Comparing antibody Fv variants against an anti-sigma factor antagonist

The target is an anti-sigma factor antagonist from the Terrabacteria group: MEFGEQDAGTYMTLAPEGRLNLISAPPLKARVDDLVREGRTRVVVDLGAVDHIDSSGLGALVGGLKAARQAGGDLRIARAGEQVRAVLKLTNLDRILVPYRTVEEAGHDW

The starting Fv is: VH: QVQLVQSGAEVKKPGASVKVSCKASGYTFTSFQIHWVRQAPGQGLEWMGYIDPKDGETKYNEKFKGKATMTSDTSASTAYMELSSLRSDDTAVYYCARPLDPYDPYFAYWGQGTTVTVSS VL: DIVMTQSPSTLSASVGDRVTITCKASQSVAFLFAWYQQKPGKAPKLLISDATDLQSGVPSRFSGSGSGTEFTLTISSLQPDDFATYFCQQYLMLFYTFGQGTKLEIK

Modelled complex:
């Protein structure tokens, strides 16, 4: 699965589309790992085009967060829709993946 | 250091209720959730839920909704769990536990456990 | 709920043995995974967090590996103090779940 990428200078934005699930989550995680390996340790995942997330999708986001933080950066999410925000709240994952309203807000101090 | 000290063992009859306390010390009580974990005799561990002393927010494992009520008293640095309408299968050791880090709920600090025995 | 299944349920071993305990999650939990040790009459003790991170004060003979759905706890050279029951735990999603336990017994 392909997804949009944008270099914002001090951070990278990844923009997956549709469902973040068992099939689509591994390419996203792999791309975050590659960015971190290349020294791009500040990542915003733009969820504005994601309409559904399951445990595989959450695991990829959390795994990417861990990889980025271990390299001295961070992974943040932005523009999460209603289903994604509900899943984050119900699973208590909003404790570590705070959903920013805009990509620019997620990157504001980078 | 961080300590969680629980109230003593309880023996109850079916239909009664019990309130277990967990007194915290060695840290700022309102900075961490207190989680409750059950262990029936010879069985594994079951996460029951938590209370956040900062604002009183609770989350319950669906299995224990209506059975368990979690509260806290910030002035006493104490969390409580009340079990209602006790049945013999509520016989277990009940632990309170605190995460190492507020963000990751793997439990570095545990109370000594409170044995609740329900017998006719 | 994410079901955590440990194997074996009971393991007999001798001091000095290398032992391996496995835990399988019914769906991915990424790295949000911990190992605990519990001795009779005692509360669980955290050994490993985030699948591989050894807790302070835990002997280096303990190690964790794995990610996603399959995880392993290894004790490289078993000591008398290591005979206990071991539990795995996922903390990716509510409700947090534990494995059923692996009892490590002296042979």
């Amino acid at each position: 699965m392909e997804f949009g990428e944008q270099d914002a200078g001090t951070y990278m934005t990844l923009a997956p589309e549709g469902r973040l699930n068992l099939i689509s989550a591994p390419p996203l995680k792999a791309r975050v790992d590659d960015l971190v390996r290349e020294g791009r340790t500040r990542v915003v995942v733009d969820l504005g085009a994601v309409d559904h997330i399951d445990s595989s999708g959450l695991g990829a986001l959390v795994g990417g967060l861990k990889a980025a933080r271990q390299a001295g950066g961070d992974l943040r999410i932005a523009r999460a829709g209603e289903q994604v925000r509900a899943v984050l709240k119900l699973t208590n994952l909003d404790r570590i993946l705070v959903p920013y309203r805009t990509v620019e807000e997620a990157g504001h101090d980078w | 250091q961080v300590q969680l000290v629980q109230s003593g063992a309880e023996v109850k009859k079916p239909g009664a209720s019990v309130k277990v306390s967990c007194k915290a010390s060695g840290y700022t009580f309102t900075s961490f959730q207190i989680h409750w974990v059950r262990q029936a005799p010879g069985q594994g561990l079951e996460w029951m839920g938590y209370i956040d002393p900062k604002d009183g927010e609770t989350k319950y494992n669906e299995k224990f909704k209506g059975k368990a009520t979690m509260t806290s008293d910030t002035s006493a640095s104490t969390a409580y769990m009340e079990l209602s309408s006790l049945r013999s299968d509520d016989t277990a050791v009940y632990y309170c536990a605190r995460p190492l880090d507020p963000y990751d709920p793997y439990f570095a600090y545990w109370g000594q456990g409170t044995t609740v025995t329900v017998s006719s | 709920d994410i079901v955590m299944t440990q194997s074996p349920s009971t393991l007999s071993a001798s001091v000095g043995d290398r032992v391996t305990i496995t835990c399988k999650a019914s769906q991915s939990v990424a790295f949000l995974f911990a190992w605990y040790q519990q001795k009779p009459g005692k509360a669980p003790k955290l050994l490993i967090s985030d699948a591989t991170d050894l807790q302070s004060g835990v002997p280096s003979r303990f190690s964790g590996s794995g990610s996603g759905t399959e995880f392993t706890l290894t004790i490289s050279s078993l000591q008398p103090d290591d005979f206990a029951t071991y539990f795995c735990q996922q903390y990716l999603m509510l409700f947090y779940t534990f494995g059923q336990g692996t009892k490590l017994e002296i042979k």

The target site combines a helical face, running from Ser55 to Arg69, with Leu90 and the following loop, Thr91 to Ile96. Antibody residues are labelled heavy or light and numbered sequentially along each chain. All structures and binding outcomes here are computed, and none is measured. Each variant is compared with the reference, the best design so far, which is initially the starting Fv.

Heavy Pro105→Ile, in CDR-H3, leaves predicted binding essentially unchanged. It trades a rigid ring for a branched hydrophobe, but neither version settles reliably on the target, so there are no contacts to compare. The swap is not kept.

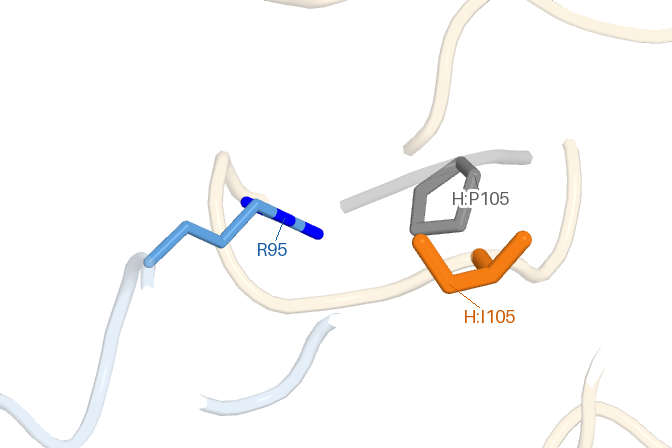
Heavy Pro105→Ile near target Arg95, with the old side chain gray, the new one orange and the target blue. Dashes in these pictures mark polar contacts in a single prediction; the discussion ignores those that don't recur across predictions.

Light Gln27→Thr with light Ala30→Arg, both in CDR-L1, underperforms in silico. The pair shortens a polar side chain and adds a positive charge. With the placement still uncertain, neither can be singled out.

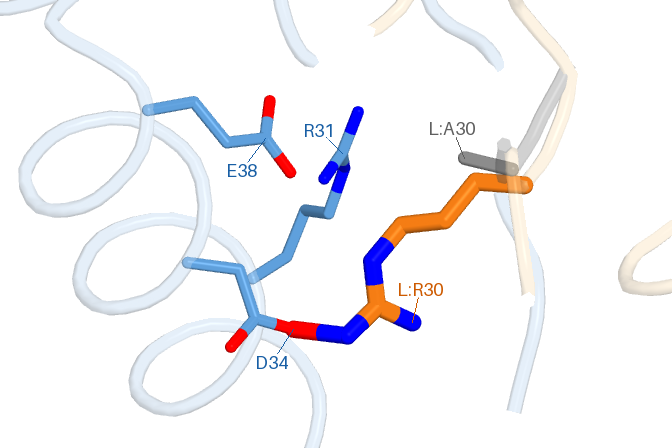
Light Ala30→Arg with target Arg31, Asp34 and Glu38, the old binder overlaid on the new pose.

With heavy Pro99→Phe in CDR-H3, predicted affinity is about the same. This aromatic ring alone yields no dependable binding mode, and the reference stays.

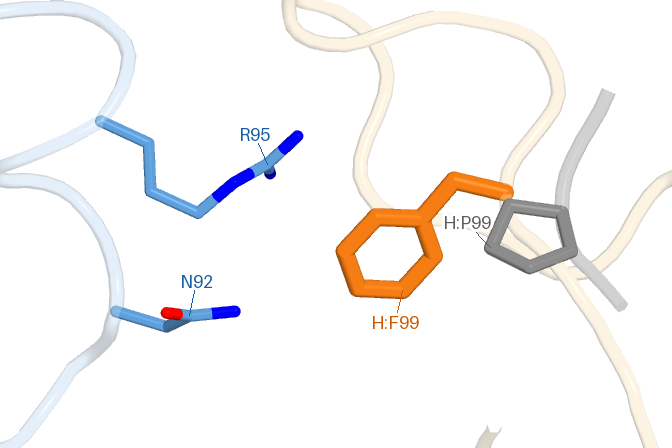
Heavy Pro99→Phe with target Asn92 and Arg95.

Light Met93→Leu, in CDR-L3, gives weaker predicted binding. Leucine is similarly hydrophobic but branched and less flexible, and there are no trustworthy contacts to explain the difference.

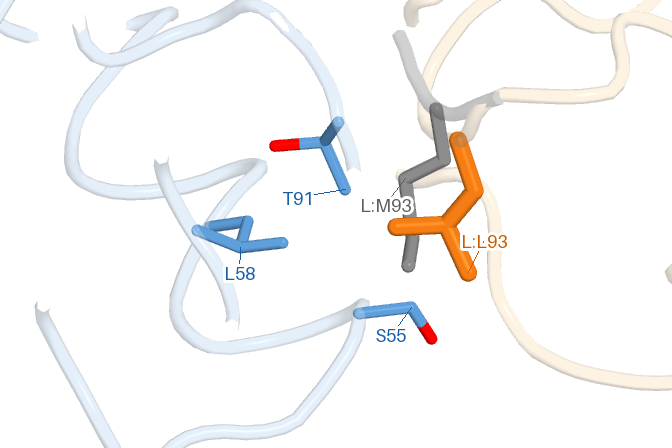
Light Met93→Leu with target Ser55, Leu58 and Thr91.

Heavy Lys59→Glu, in CDR-H2, lowers predicted affinity. Reversing the charge may worsen the electrostatic match, although neither structure is certain enough to show a partner.

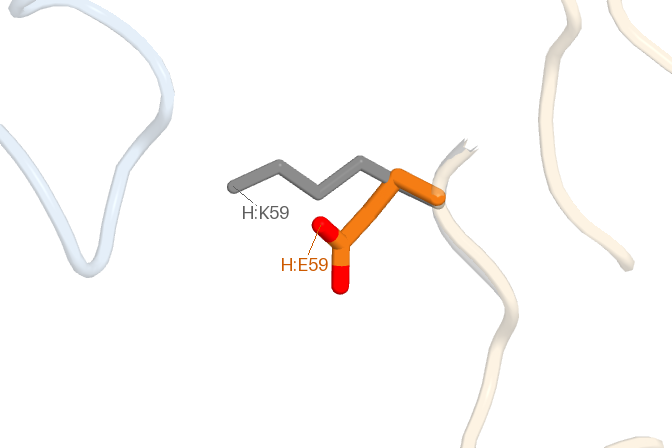
Heavy Lys59→Glu, with the old binder overlaid on the new pose.

For heavy Asp104→Trp in CDR-H3, predicted binding is reduced. A small acid gives way to a bulky aromatic, and the Fv still lacks a clear position, so the cause is unresolved. The start remains the reference.

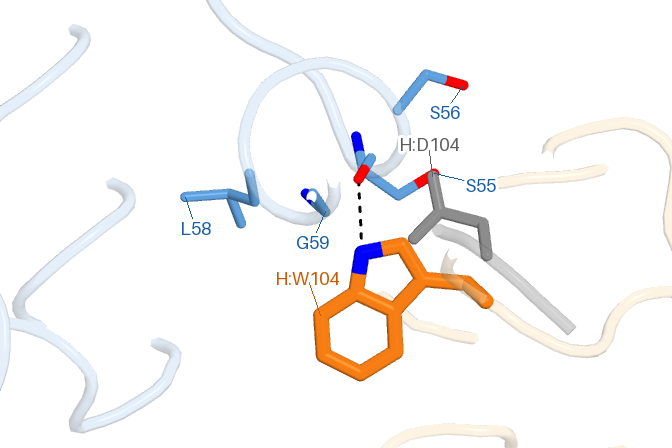
Heavy Asp104→Trp with target Ser55, Ser56, Leu58 and Gly59, the old binder overlaid on the new pose.

Combining heavy Pro99→Phe with heavy Pro102→Tyr makes predicted binding far stronger. The Fv now docks in a well-defined way: heavy Phe99 rests against target Arg95, and heavy Tyr102 hydrogen-bonds to that arginine through its backbone. Removing the prolines plausibly lets CDR-H3 take a shape that fits the target loop. Heavy Phe99 makes no difference alone, so heavy Tyr102 appears necessary, though it may not be sufficient. Both swaps enter the reference.

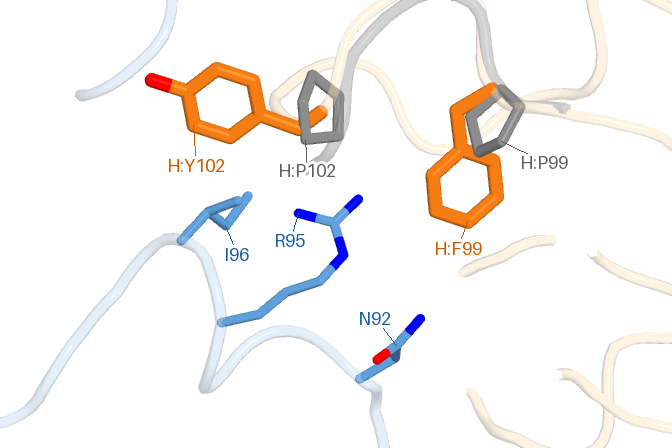
Heavy Pro99→Phe and Pro102→Tyr with target Asn92, Arg95 and Ile96, the old binder overlaid on the new pose.

Heavy Tyr103→Trp plus heavy Tyr106→Ile, also in CDR-H3, underperforms by a wide margin in silico. In the reference, heavy Tyr103 lies against target Leu65, Arg69 and Ile96 and hydrogen-bonds to the arginine, whereas heavy Tyr106 only grazes target Lys66. The variant cannot be placed reliably. Tryptophan, larger and lacking the hydroxyl, is the likelier cause, but the swaps are not tested separately. Neither is kept.

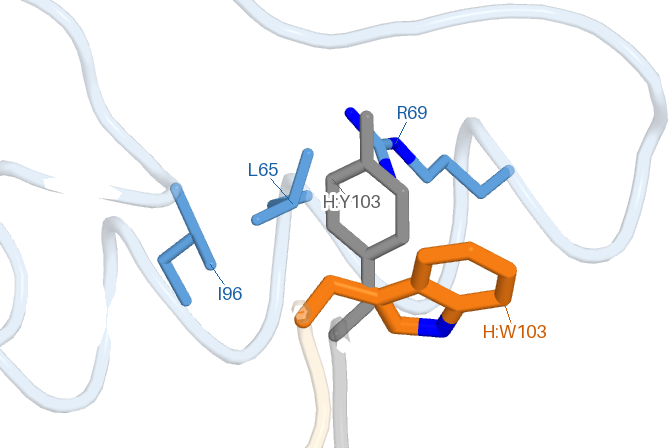
Heavy Tyr103→Trp with target Leu65, Arg69 and Ile96.

After light Tyr96→Leu in CDR-L3, predicted binding is improved. The tyrosine hydrogen-bonds to target Asn92, while leucine simply packs against it, and the surroundings rearrange. Target Asn92 gains hydrogen bonds with the backbones of light Tyr91 and light Leu92 and loses its bond to heavy Gln33. Heavy Phe99 shifts from target Arg95 to Asn92, and heavy Tyr102 loses its backbone bond to the arginine. The smaller side chain may let the CDR-L3 main chain approach the target loop more closely. This variant becomes the reference.

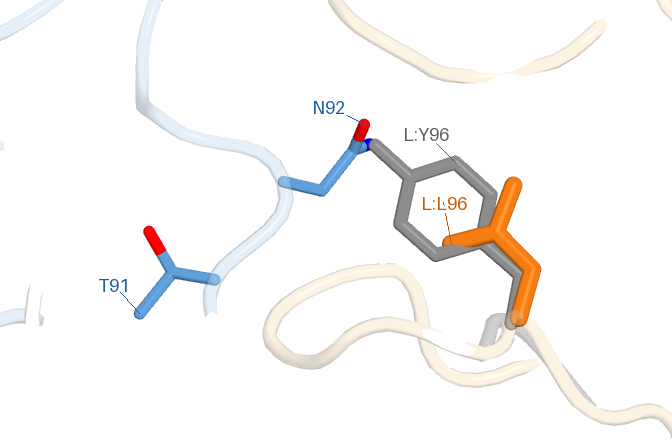
Light Tyr96→Leu with target Thr91 and Asn92.

Light Phe31→Ser, in CDR-L1, has much lower predicted affinity. The phenylalanine covers target Gly59, Val62 and Gly63, where the glycines leave a flat stretch of helix suited to an aromatic ring. Serine is probably too small and polar to cover it, and the docking becomes uncertain. The phenylalanine stays.

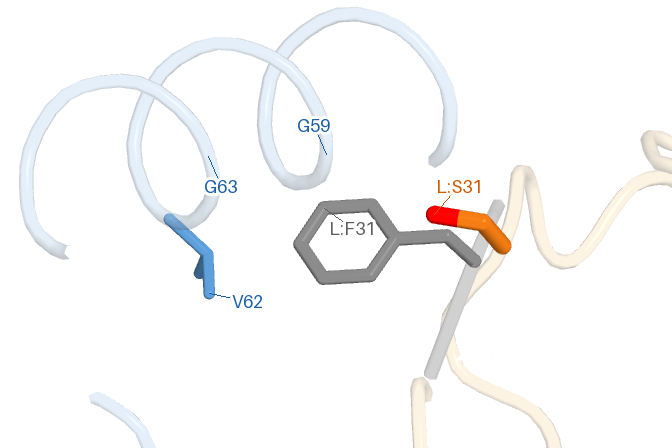
Light Phe31→Ser with target Gly59, Val62 and Gly63.

With light Tyr91→Lys in CDR-L3, predicted binding is far weaker, and no convincing complex remains. The tyrosine bonds to target Asn92 through its backbone, which lysine could also do, so that contact does not explain the drop. Perhaps the ring supports the loop's shape, or a positive charge is poorly tolerated here. The reference holds.

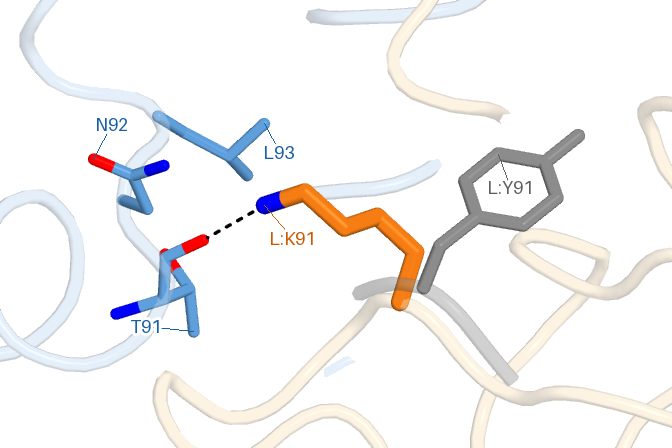
Light Tyr91→Lys with target Thr91, Asn92 and Leu93.

Pairing heavy Pro105→Ile with light Leu92→Gly sharply reduces predicted binding and leaves the pose in doubt. In the reference, heavy Pro105 touches target Ile96. Light Leu92 nestles among target Ser55, Leu58 and Leu93 while its backbone pairs with that of target Asn92. Glycine removes the packing side chain and may loosen the main chain, making it the natural suspect, although this variant does not isolate it. The pair is set aside.

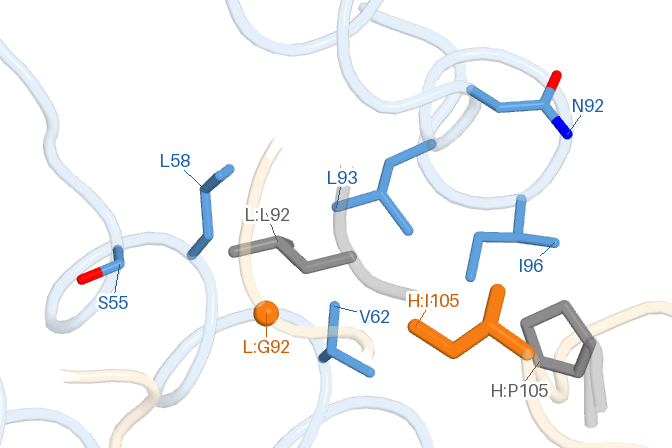
Light Leu92→Gly and heavy Pro105→Ile with target Ser55, Leu58, Val62, Asn92, Leu93 and Ile96.

Heavy Tyr102→Asp strongly underperforms the reference in silico. The tyrosine leans on target Arg95, and although aspartate could in principle form a salt bridge there, the variant has no dependable docking. This position seems to favor a broad ring against the arginine over a short opposite charge, so tyrosine is retained.

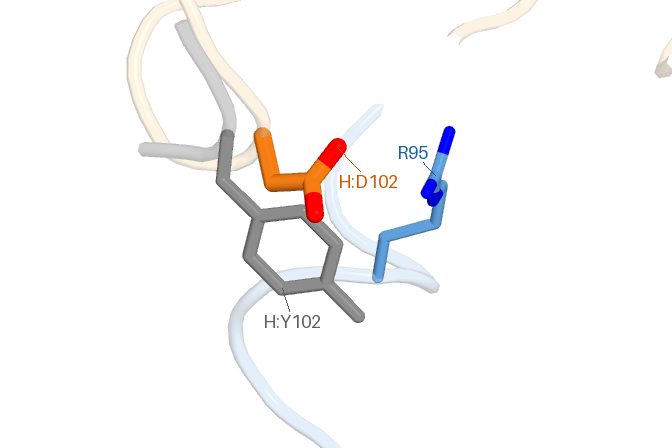
Heavy Tyr102→Asp with target Arg95, the variant overlaid on the earlier design's pose.

When heavy Pro105→Ile comes with light Phe95→Pro, predicted affinity is higher. Heavy Ile105 keeps the contact with target Ile96 and also reaches target Asn92. Light position 95 makes no consistent target contact either way, so any effect of proline is presumably on the shape of CDR-L3. Elsewhere, heavy Asp52 gains a salt bridge to target Arg95, light Asp53 replaces heavy Asp104 in a salt bridge to target Lys66, and heavy Phe99 leaves target Asn92. Either swap or both could be responsible, and both join the reference.

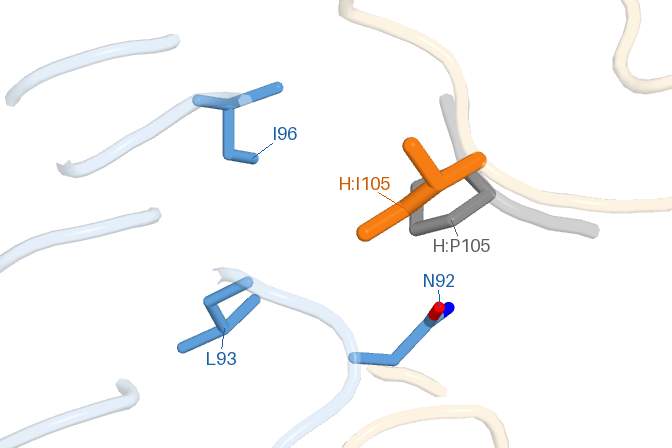
Heavy Pro105→Ile with target Asn92, Leu93 and Ile96.

Light Asp53→Trp in CDR-L2, together with light Leu92→Asn, gives much weaker predicted binding and no reliable placement. Tryptophan cannot keep the salt bridge to target Lys66. Asparagine is close to leucine in size but is a polar partner for target Leu58 and Leu93. Either change could account for the loss, and neither is carried forward.

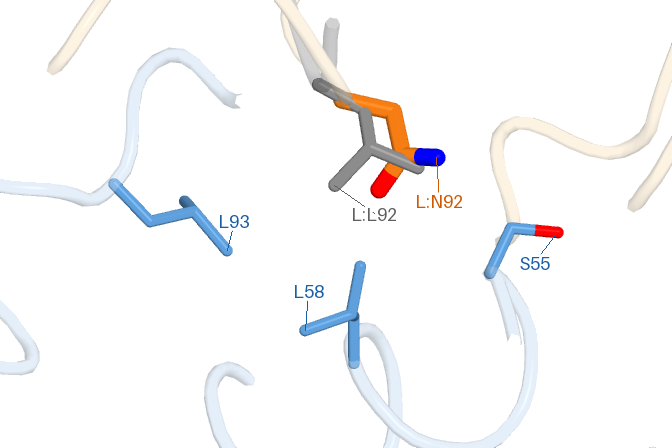
Light Leu92→Asn with target Ser55, Leu58 and Leu93, the variant overlaid on the earlier design's pose.

The best design overall carries heavy Pro99→Phe, Pro102→Tyr and Pro105→Ile with light Phe95→Pro and Tyr96→Leu. It far outperforms the start in silico, and its interface is modelled with confidence.

Its sequence is: VH: QVQLVQSGAEVKKPGASVKVSCKASGYTFTSFQIHWVRQAPGQGLEWMGYIDPKDGETKYNEKFKGKATMTSDTSASTAYMELSSLRSDDTAVYYCARFLDYYDIYFAYWGQGTTVTVSS VL: DIVMTQSPSTLSASVGDRVTITCKASQSVAFLFAWYQQKPGKAPKLLISDATDLQSGVPSRFSGSGSGTEFTLTISSLQPDDFATYFCQQYLMLPLTFGQGTKLEIK

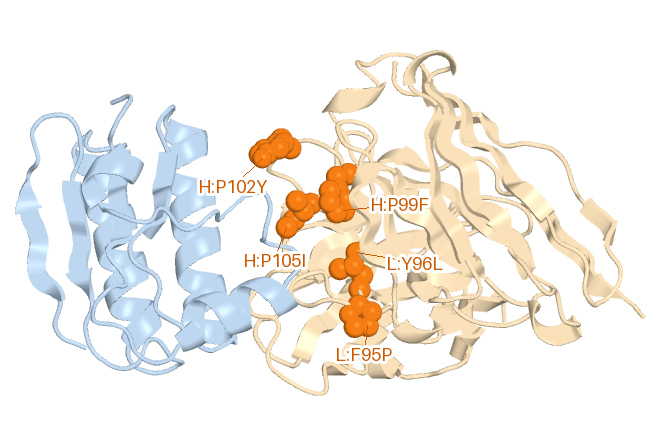
The final complex, with the target pale blue, the binder pale orange and side chains that differ from the start as orange spheres.

The predictions favor a binder that holds the target loop with both CDR3s. In CDR-L3, the backbones of light Tyr91 and Leu92 bond to target Asn92, and that of light Leu94 bonds to target Leu90. Hydrophobic side chains at light positions 92, 93, 94 and 96 supply the packing, with leucine preferred to tyrosine at 96. In CDR-H3, the favored arrangement has tyrosines at heavy 102 and 103 and isoleucine at heavy 105, all gathered around target Ile96.

On the helix, the predictions favor an aromatic ring at light 31 over target Gly59 and Gly63, with light Leu32 against target Val62. Complementary charges complete the modelled interface: light Asp50 and Asp53 meet target Lys66, heavy Asp52 meets target Arg95, and heavy Lys59 meets target Asp94, although the like-charged heavy Glu57 sits close by.

The predictions argue against serine at light 31, lysine at light 91, aspartate at heavy 102, and keeping prolines at both heavy 99 and 102. Glutamate at heavy 59, tryptophan at heavy 104 and leucine at light 93 are also disfavored, though tested only on the starting Fv. Paired swaps suggest, less firmly, avoiding glycine or a polar residue at light 92 and tryptophan at heavy 103 or light 53.